The surface this binder is meant to cover is mostly greasy, with a few polar and charged points around it. Short helices offer phenylalanine, leucine and a lysine. Neighbouring loops add methionine, more phenylalanine, a cysteine, a histidine, a second lysine, and a tryptophan flanked by serine and isoleucine. The target is a DUF192 domain-containing protein from Johnsonella ignava, and the sequence shown may be only one domain of it. Every structure and every binding outcome described here is calculated; none is measured in a laboratory.

The target's sequence: MGGNYVECRDKNFTADIELADSFLKRLKGLMFRKEMPKGKVLLLEHCNSVHCCFMKFTIDVLYLDKNYVILYKETLKPWSIGKITAGTKSVLELSEGQAEFLEKGDKLDIFIQK

The starting binder, a minibinder of 81 residues: GPIDLDEIDQAVRYLISYAEENGMPYRALRKTLRFTLNFLRRLLALVQGDSEASRRRRREIRQRIRGLRIQMRKVRRRYNQ

This is the structural model for those sequences.
């Protein structure tokens, strides 16, 4: 049974994806947590900007173009406004430090089952 | 999550309801609402330019700031009762 995952083989990176399909569902699940669920990253499709409102922990953020190429990477503390990056079509939210070796220009291979 | 003013409004309303239902101290709720207010002010400062789209976006954010300030006064009043 395959799952949703992301990889960047050149950087020896892989992670399981949780699709973010509802803001309130994400908010309810994250309000009381002090970290991202282990081994998971959050993929936000059709998204060109982010905020860390109501979160209690720092995250790494990757801004992706239509081909899942990294346009920009930053680390955001709670209540931060993410940089608005032209060309962004989706966003990947990761645990702080999880994107350390990923860089602008790296292409992510994203596999969504179904 | 993505920057969507309606989603921020929904989150504020959810948080207020949750706080009142679960007895969250006023100081904790107020702190979060003030963070939200400051966030909207920073977002407003980021929208620049003279285009109609930029002007409309700034008007939208200002309206949300005013609405949040009204909600914060109502929350204060309820907690003082």

On the target, the helical part of the site holds Phe23, Leu24, Leu27 and Lys28. The loops supply Met31, Phe32, Asn48 to His51, Cys53, Phe54, Lys56, Trp79 to Ile81, and Ile84. The starting design is the first incumbent, and its model does not settle on a trustworthy position against this surface.

Problem: Would you be so kind as to say whether P2Q/E7M/F39M, with one change in the binder's opening loop, one in helix 1 and one in helix 2, binds the target more tightly or more loosely than the incumbent?

Solution: More loosely, unfortunately, according to the prediction, so the incumbent stays. Neither design has a reliable pose, so no contact can explain the result. The changes remove a proline, a negative charge and an aromatic ring together, and their effects cannot be separated.

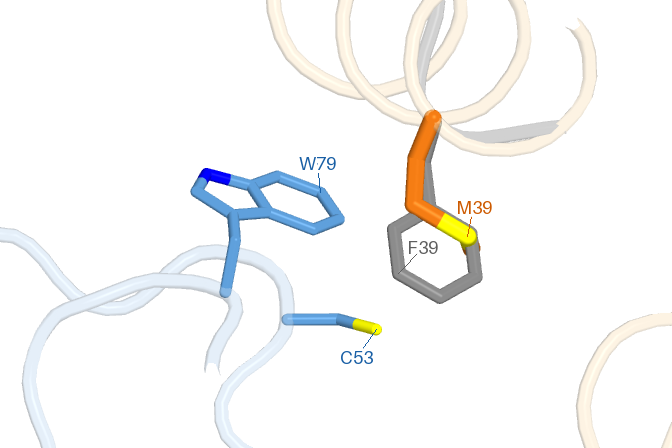
Close-up of F39M, with the old side chain in gray, the new one in orange and the target's Cys53 and Trp79 in blue; the old binder is laid onto the new pose. Throughout, dashed lines are the polar contacts of just the one model drawn; only those that persist from model to model count as bonds in the text.

Problem: Rank F39L, a single change in helix 2 of the binder, against the incumbent: which is predicted to bind more strongly?

Solution: The incumbent is, and it remains in place. Leucine keeps position 39 greasy but gives up the flat ring of phenylalanine. That loss may matter, though without a dependable pose on either side the contacts cannot confirm it.

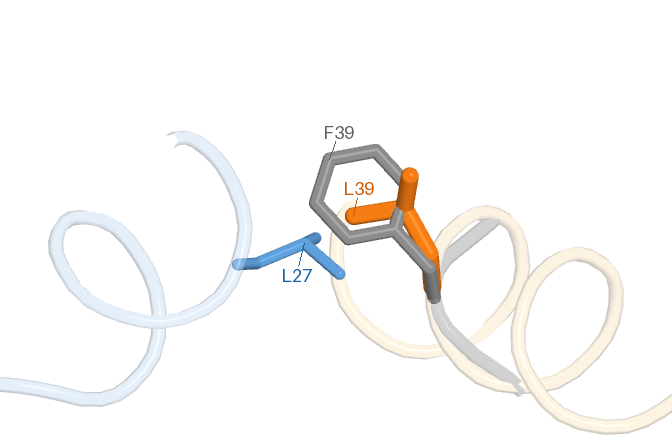
Close-up of F39L, with the old binder laid onto the new pose and the target's Leu27 drawn.

Problem: Does R42F, further along the binder's helix 2, strengthen binding to the target?

Solution: No, the computed binding gets weaker, and the incumbent is kept. The change trades a long, positively charged side chain for a greasy aromatic one. Neither model places residue 42 with any certainty, so the cause stays open.

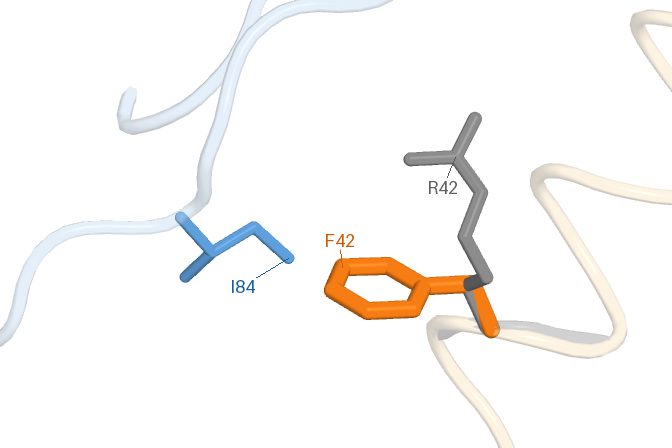
Close-up of R42F, with the old binder laid onto the new pose and the target's Ile84 drawn.

Problem: How is the thermodynamic favourability of binding affected by G1A/E7W/I8E, which alters the binder's first residue and two neighbours in helix 1?

Solution: It goes down, by prediction, and the incumbent stays. Position 7 swaps a charge for a large aromatic, while position 8 swaps a greasy side chain for a charge. With no trustworthy pose before or after, the contacts cannot say which change does the harm.

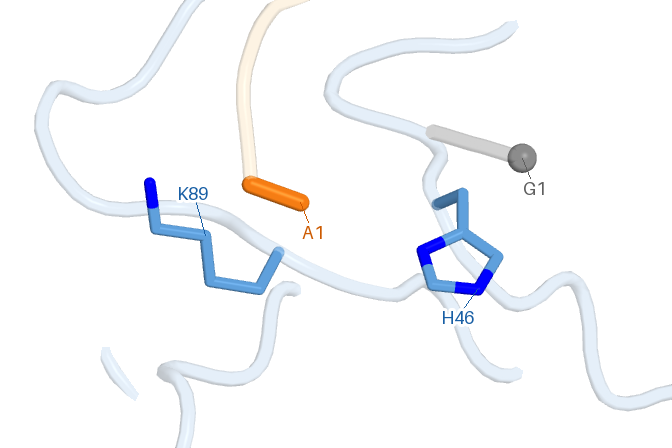
Close-up of G1A, with the old binder laid onto the new pose and the target's His46 and Lys89 drawn.

Problem: When comparing with the incumbent, could you kindly say whether the P2R version, changed only in the opening loop, has improved binding to the target?

Solution: No, binding is predicted to decline, and the change is dropped. Arginine brings a positive charge and a flexible chain where proline is rigid and neutral. Both models remain unsettled, so nothing at the interface accounts for the decline.

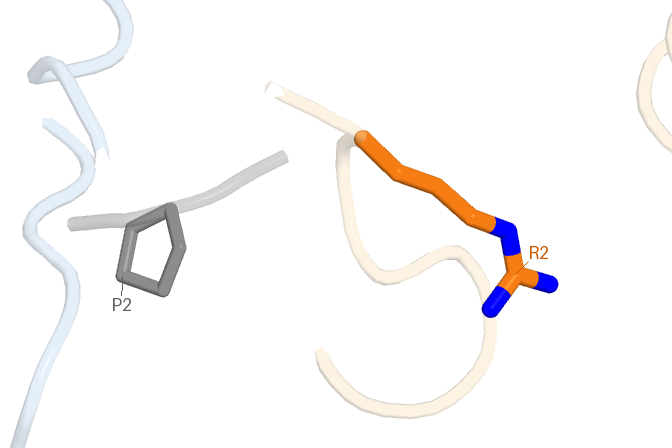
Close-up of P2R, with the old binder laid onto the new pose and no target residue close enough to be drawn.

Problem: Would you kindly say whether A11G, in the middle of the binder's helix 1, makes for tighter or looser binding than the incumbent has?

Solution: Tighter, the prediction says, and A11G becomes the new incumbent. The model now settles into a confident pose, in which Gly11 just grazes the target's Phe23, Leu27, Met31 and Phe54. Glycine has no side chain beyond a hydrogen, so it may let helix 1 lie closer to these bulky residues.

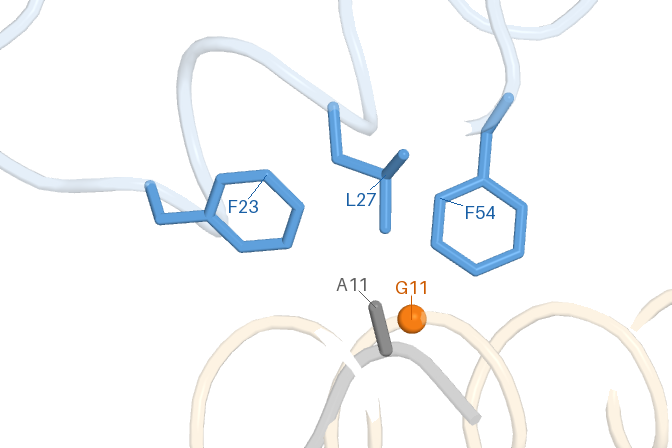
Close-up of A11G, with the target's Phe23, Leu27 and Phe54 drawn.

Problem: Rank E7K/V12A/T32K, two changes in helix 1 and one in helix 2, against the incumbent: which appears stronger?

Solution: The incumbent, by a wide margin in the prediction, and it stays. In it, Glu7 rests against Phe23 and hydrogen-bonds to His51, Val12 sits on Phe54, and Thr32 lies against Phe54 and Trp79. The variant has no reliable pose, so none of these contacts can be counted on. Alanine's smaller surface for Phe54 may contribute, but the three changes come together and none can be singled out.

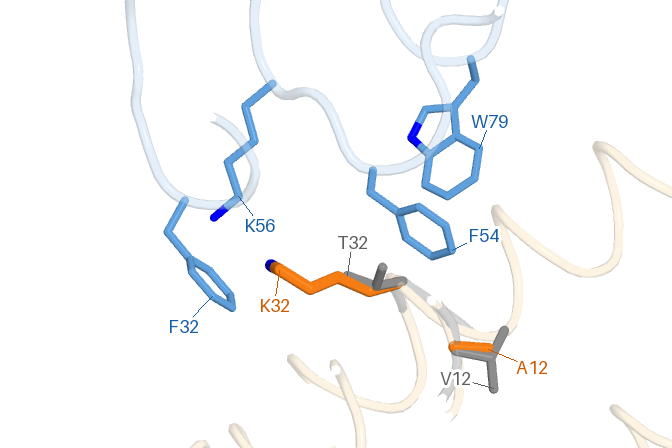
Close-up of V12A and T32K, with the variant laid onto the earlier design's pose and the target's Phe32, Phe54, Lys56 and Trp79 drawn.

Problem: Does E7S, a lone change in helix 1, strengthen the binding of the binder to the target?

Solution: No, binding is predicted to become much weaker, and the incumbent is kept. Glu7 touches Phe23 and hydrogen-bonds to His51; with serine, the model loses its confident pose altogether. Serine is shorter and uncharged but still polar, so the contacts alone do not explain so large a loss.

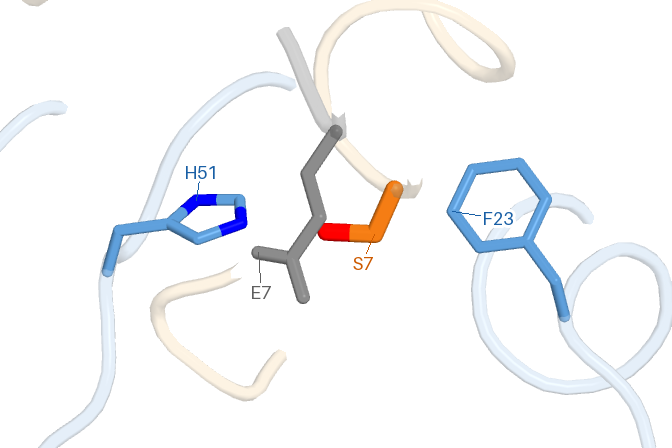
Close-up of E7S, with the target's Phe23 and His51 drawn.

Problem: What happens to the thermodynamic favourability of binding with G1P, at the very start of the binder?

Solution: It drops sharply in the prediction, so the change is not carried forward. In the incumbent, the backbone of Gly1 hydrogen-bonds to the target's Asn48 and Ser49. The proline variant has no dependable pose. Proline's ring restricts the backbone, which may not suit a residue whose contact is made by the backbone itself.

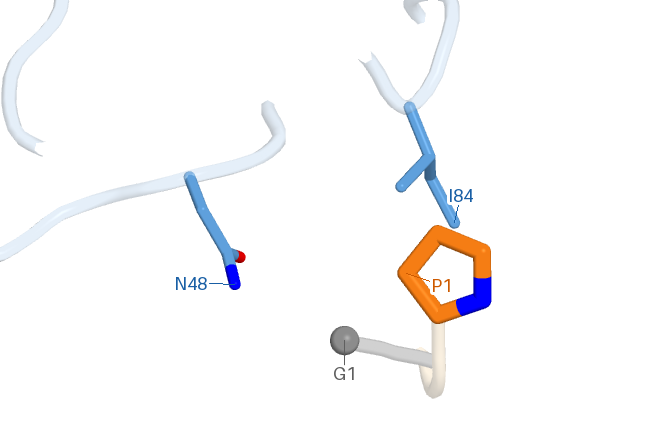
Close-up of G1P, with the variant laid onto the earlier design's pose and the target's Asn48 and Ile84 drawn.

Problem: Set beside the incumbent, could you kindly say whether E7Y/T32L/F39M, one change in helix 1 and two in helix 2, has improved binding?

Solution: No, the predicted binding declines badly, and the incumbent stays. There, Glu7 meets Phe23 and His51, Thr32 meets Phe54 and Trp79, and Phe39 lies against Cys53, Trp79 and Ile81. The variant's model holds no confident position. Losing the aromatic ring beside Trp79 may be part of it, but the design cannot separate the three changes.

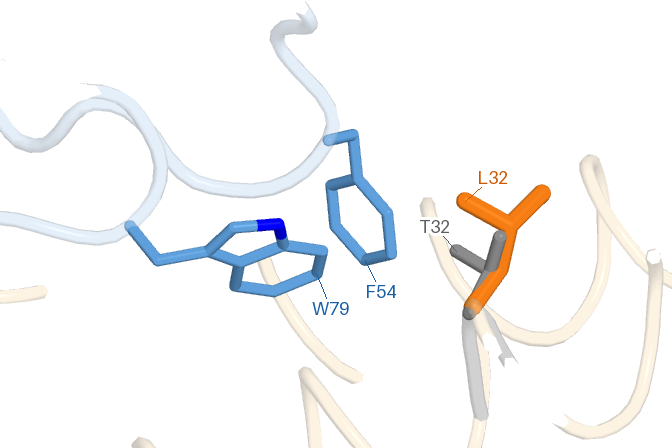
Close-up of T32L, with the variant laid onto the earlier design's pose and the target's Phe54 and Trp79 drawn.

Problem: Might you say whether F35L, in the binder's helix 2, binds the target more tightly or more loosely than the incumbent?

Solution: More tightly, by prediction, and F35L joins A11G in the new incumbent. Phe35 rests on the target's Trp79, and Leu35 does the same. Leucine is smaller and may fit against the tryptophan with less crowding, although the contacts themselves look alike and do not prove it.

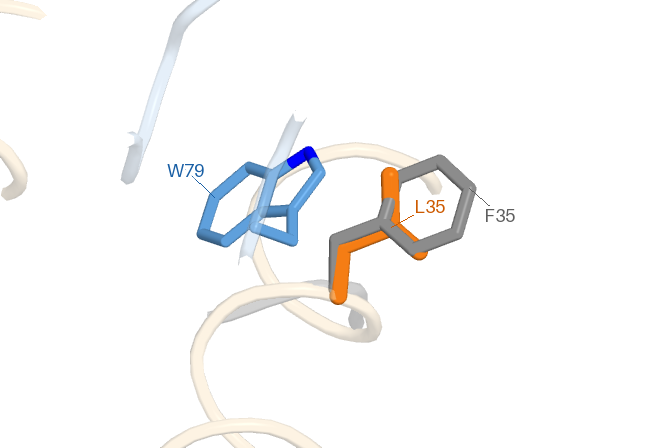
Close-up of F35L, with the target's Trp79 drawn.

Problem: Rank K31R, also in helix 2, against the incumbent: which binds the target more strongly?

Solution: Neither; the two are predicted to be about equivalent, and the incumbent is retained. Lys31 has no lasting contact with the target, and neither does Arg31. The swap also preserves the positive charge, so little change is to be expected.

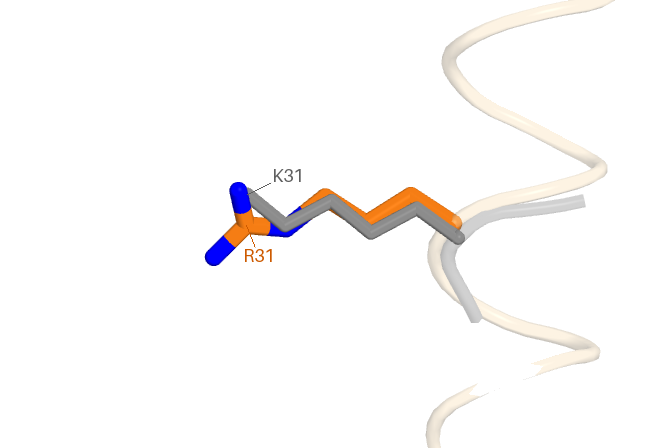
Close-up of K31R, with no target residue close enough to be drawn.

Problem: Does Y14E/S51D, one change in helix 1 and one in a loop of the binder, strengthen binding?

Solution: No, binding is predicted to be far weaker, and the incumbent stays. Tyr14 lies across the target's Leu24, Leu27, Lys28 and Met31, while Ser51 makes no lasting contact. The variant has no trustworthy pose. A charged glutamate probably suits the greasy part of this patch poorly, though S51D is changed at the same time.

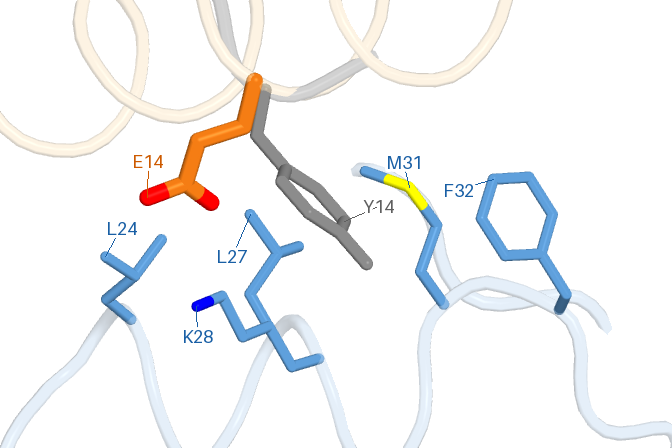
Close-up of Y14E, with the variant laid onto the earlier design's pose and the target's Leu24, Leu27, Lys28, Met31 and Phe32 drawn.

Problem: How does Y14W/L35Y/T36Y, which enlarges one side chain in helix 1 and two in helix 2, affect the thermodynamic favourability of binding?

Solution: It goes down steeply, the model suggests, and nothing is carried forward. In the incumbent, Tyr14 covers Leu24, Leu27, Lys28 and Met31, while Leu35 and Thr36 both rest on Trp79. The variant no longer adopts a confident pose. The added bulk may crowd the interface, but which of the three changes is at fault is unknown.

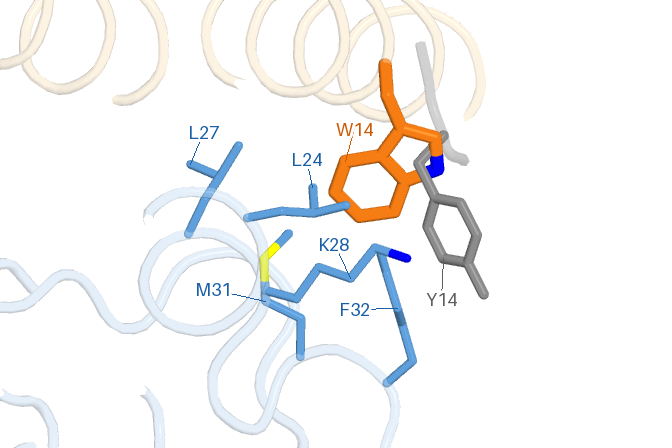
Close-up of Y14W, with the target's Leu24, Leu27, Lys28, Met31 and Phe32 drawn.

Problem: Could you kindly say whether Y14N/L15Q, two adjacent changes in helix 1, improves on the incumbent's binding to the target?

Solution: No, binding is predicted to decline greatly, so the incumbent remains. Tyr14 has the contacts just described, and Leu15 sits against the target's Met31 and Phe32. The variant's pose is not reliable. Both replacements are polar amides, which likely gain little from a greasy surface; how the blame divides cannot be told.

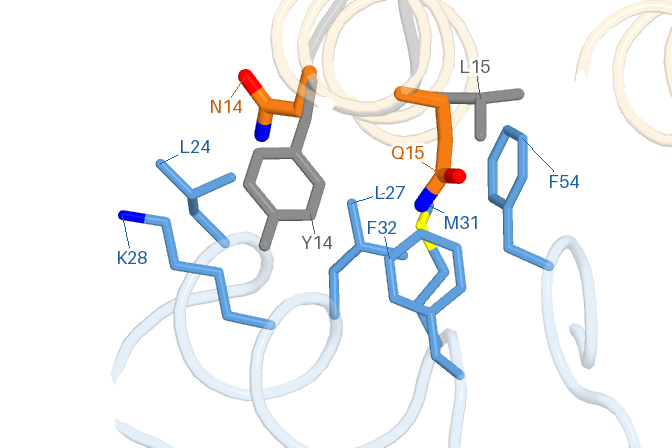
Close-up of Y14N and L15Q, with the variant laid onto the earlier design's pose and the target's Leu24, Leu27, Lys28, Met31, Phe32 and Phe54 drawn.

Problem: Would you be so kind as to say whether E7A, in helix 1, gives tighter or looser binding than the incumbent?

Solution: Looser, unfortunately, by prediction, and the incumbent stays. The pose survives this time. Ala7 still touches Phe23, but the hydrogen bond to His51 is gone. Elsewhere, the binder's Phe39 gains contact with His51 and Tyr14 loses Leu24. Alanine has no polar group to offer the histidine, which plausibly accounts for the weaker result.

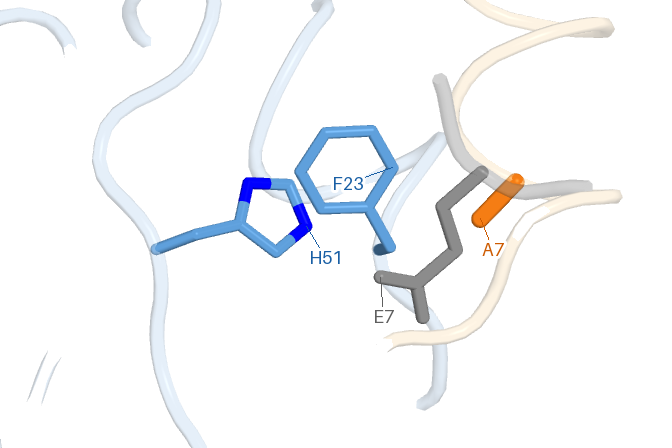
Close-up of E7A, with the target's Phe23 and His51 drawn.

Problem: Rank E7S/A28E, one change in helix 1 and one in helix 2, against the incumbent: which appears stronger?

Solution: The variant does, in the prediction, and both changes enter the new incumbent. Ser7 keeps the touch on Phe23 and the hydrogen bond to His51, while residue 28 makes no lasting contact as alanine or as glutamate. Phe39 now reaches His51 and Tyr14 reaches Phe32, though the binder's Met24 lets go of Phe32. Serine alone fails in the earlier design, which still has Phe35 and Ala28, so the gain cannot be pinned on either change.

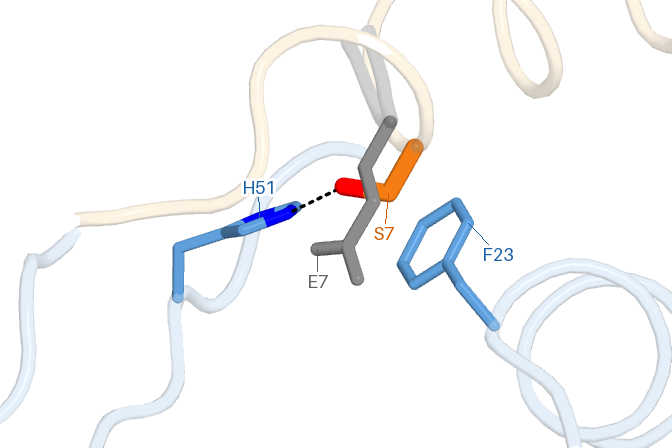
Close-up of E7S, with the target's Phe23 and His51 drawn.

Problem: Does Q10E/T32E/L40Y, one change in helix 1 and two in helix 2, strengthen the binding of the binder to the target?

Solution: Yes, it is predicted to strengthen binding, and all three changes are carried forward. Gln10 only skims Leu24, whereas Glu10 rests on it more firmly. Thr32 lies against Trp79; Glu32 gives that up for a salt bridge with the target's Lys56. Residue 40 makes no lasting contact either way. The new pairing of opposite charges is a likely contributor, but the changes are not tested apart.

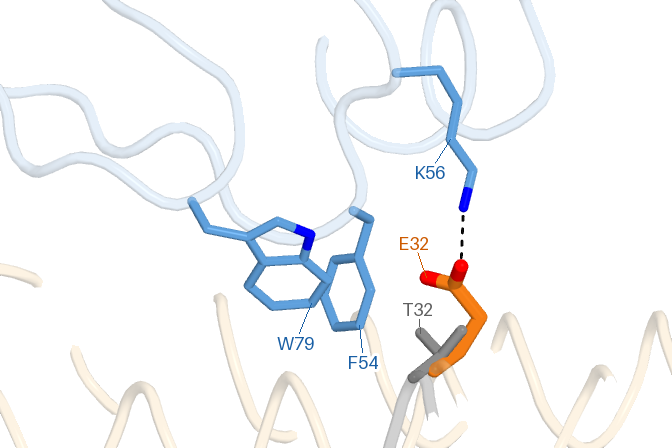
Close-up of T32E, with the target's Phe54, Lys56 and Trp79 drawn.

This last design is the overall best. It combines E7S, Q10E, A11G, A28E, T32E, F35L and L40Y, has a confident modelled interface, and is predicted to bind far better than the starting design.

The final binder: GPIDLDSIDEGVRYLISYAEENGMPYRELRKELRLTLNFYRRLLALVQGDSEASRRRRREIRQRIRGLRIQMRKVRRRYNQ

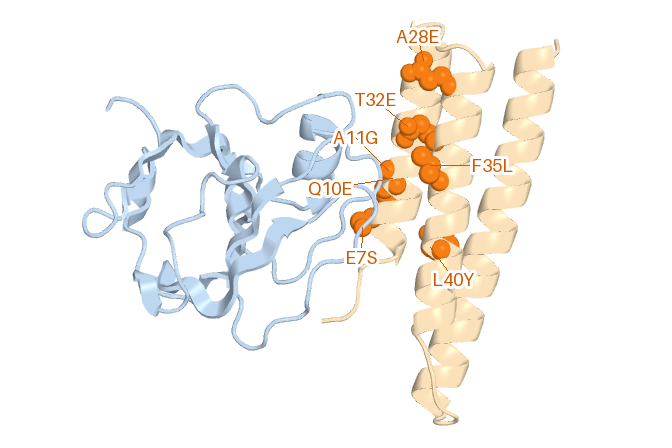
The whole final complex, with the target in pale blue, the binder in pale orange and the side chains that differ from the start as orange spheres.

What, then, does this target want from a binder? The predictions favor two helices that lay greasy side chains over its greasy surface and place polar groups only where a partner waits. In helix 1, Val12 sits on Phe54, Leu15 on Met31, Phe32 and Phe54, and Tyr14 on Lys28 and Met31. Glutamate, tryptophan and asparagine at position 14 all go with a lost pose, but always alongside other changes, so the case for tyrosine is strong rather than proven.

Position 7 needs a side chain that can hydrogen-bond to His51. Glutamate and serine both do so in confident models, and alanine, tested alone, does not and is predicted to be weaker. Serine's success depends on the surrounding design. At position 11, glycine is favored over alanine.

In helix 2, the predictions favor leucine over phenylalanine at position 35, against Trp79. Phe39 touches His51, Cys53, Trp79 and Ile81; leucine there is predicted to be worse, and methionine fares badly in both combinations that include it. The side chain of Arg42 hydrogen-bonds to the backbone of Trp79, and phenylalanine is predicted to be a poor replacement. Glutamate at position 32 can pair with Lys56, while lysine and leucine there appear only in failed combinations.

The things to avoid are proline at position 1, polar or charged replacements in the greasy patch of helix 1, and added bulk around Trp79, with the last two resting on combined changes. Positions that make no lasting contact, such as 31, are expected to matter less.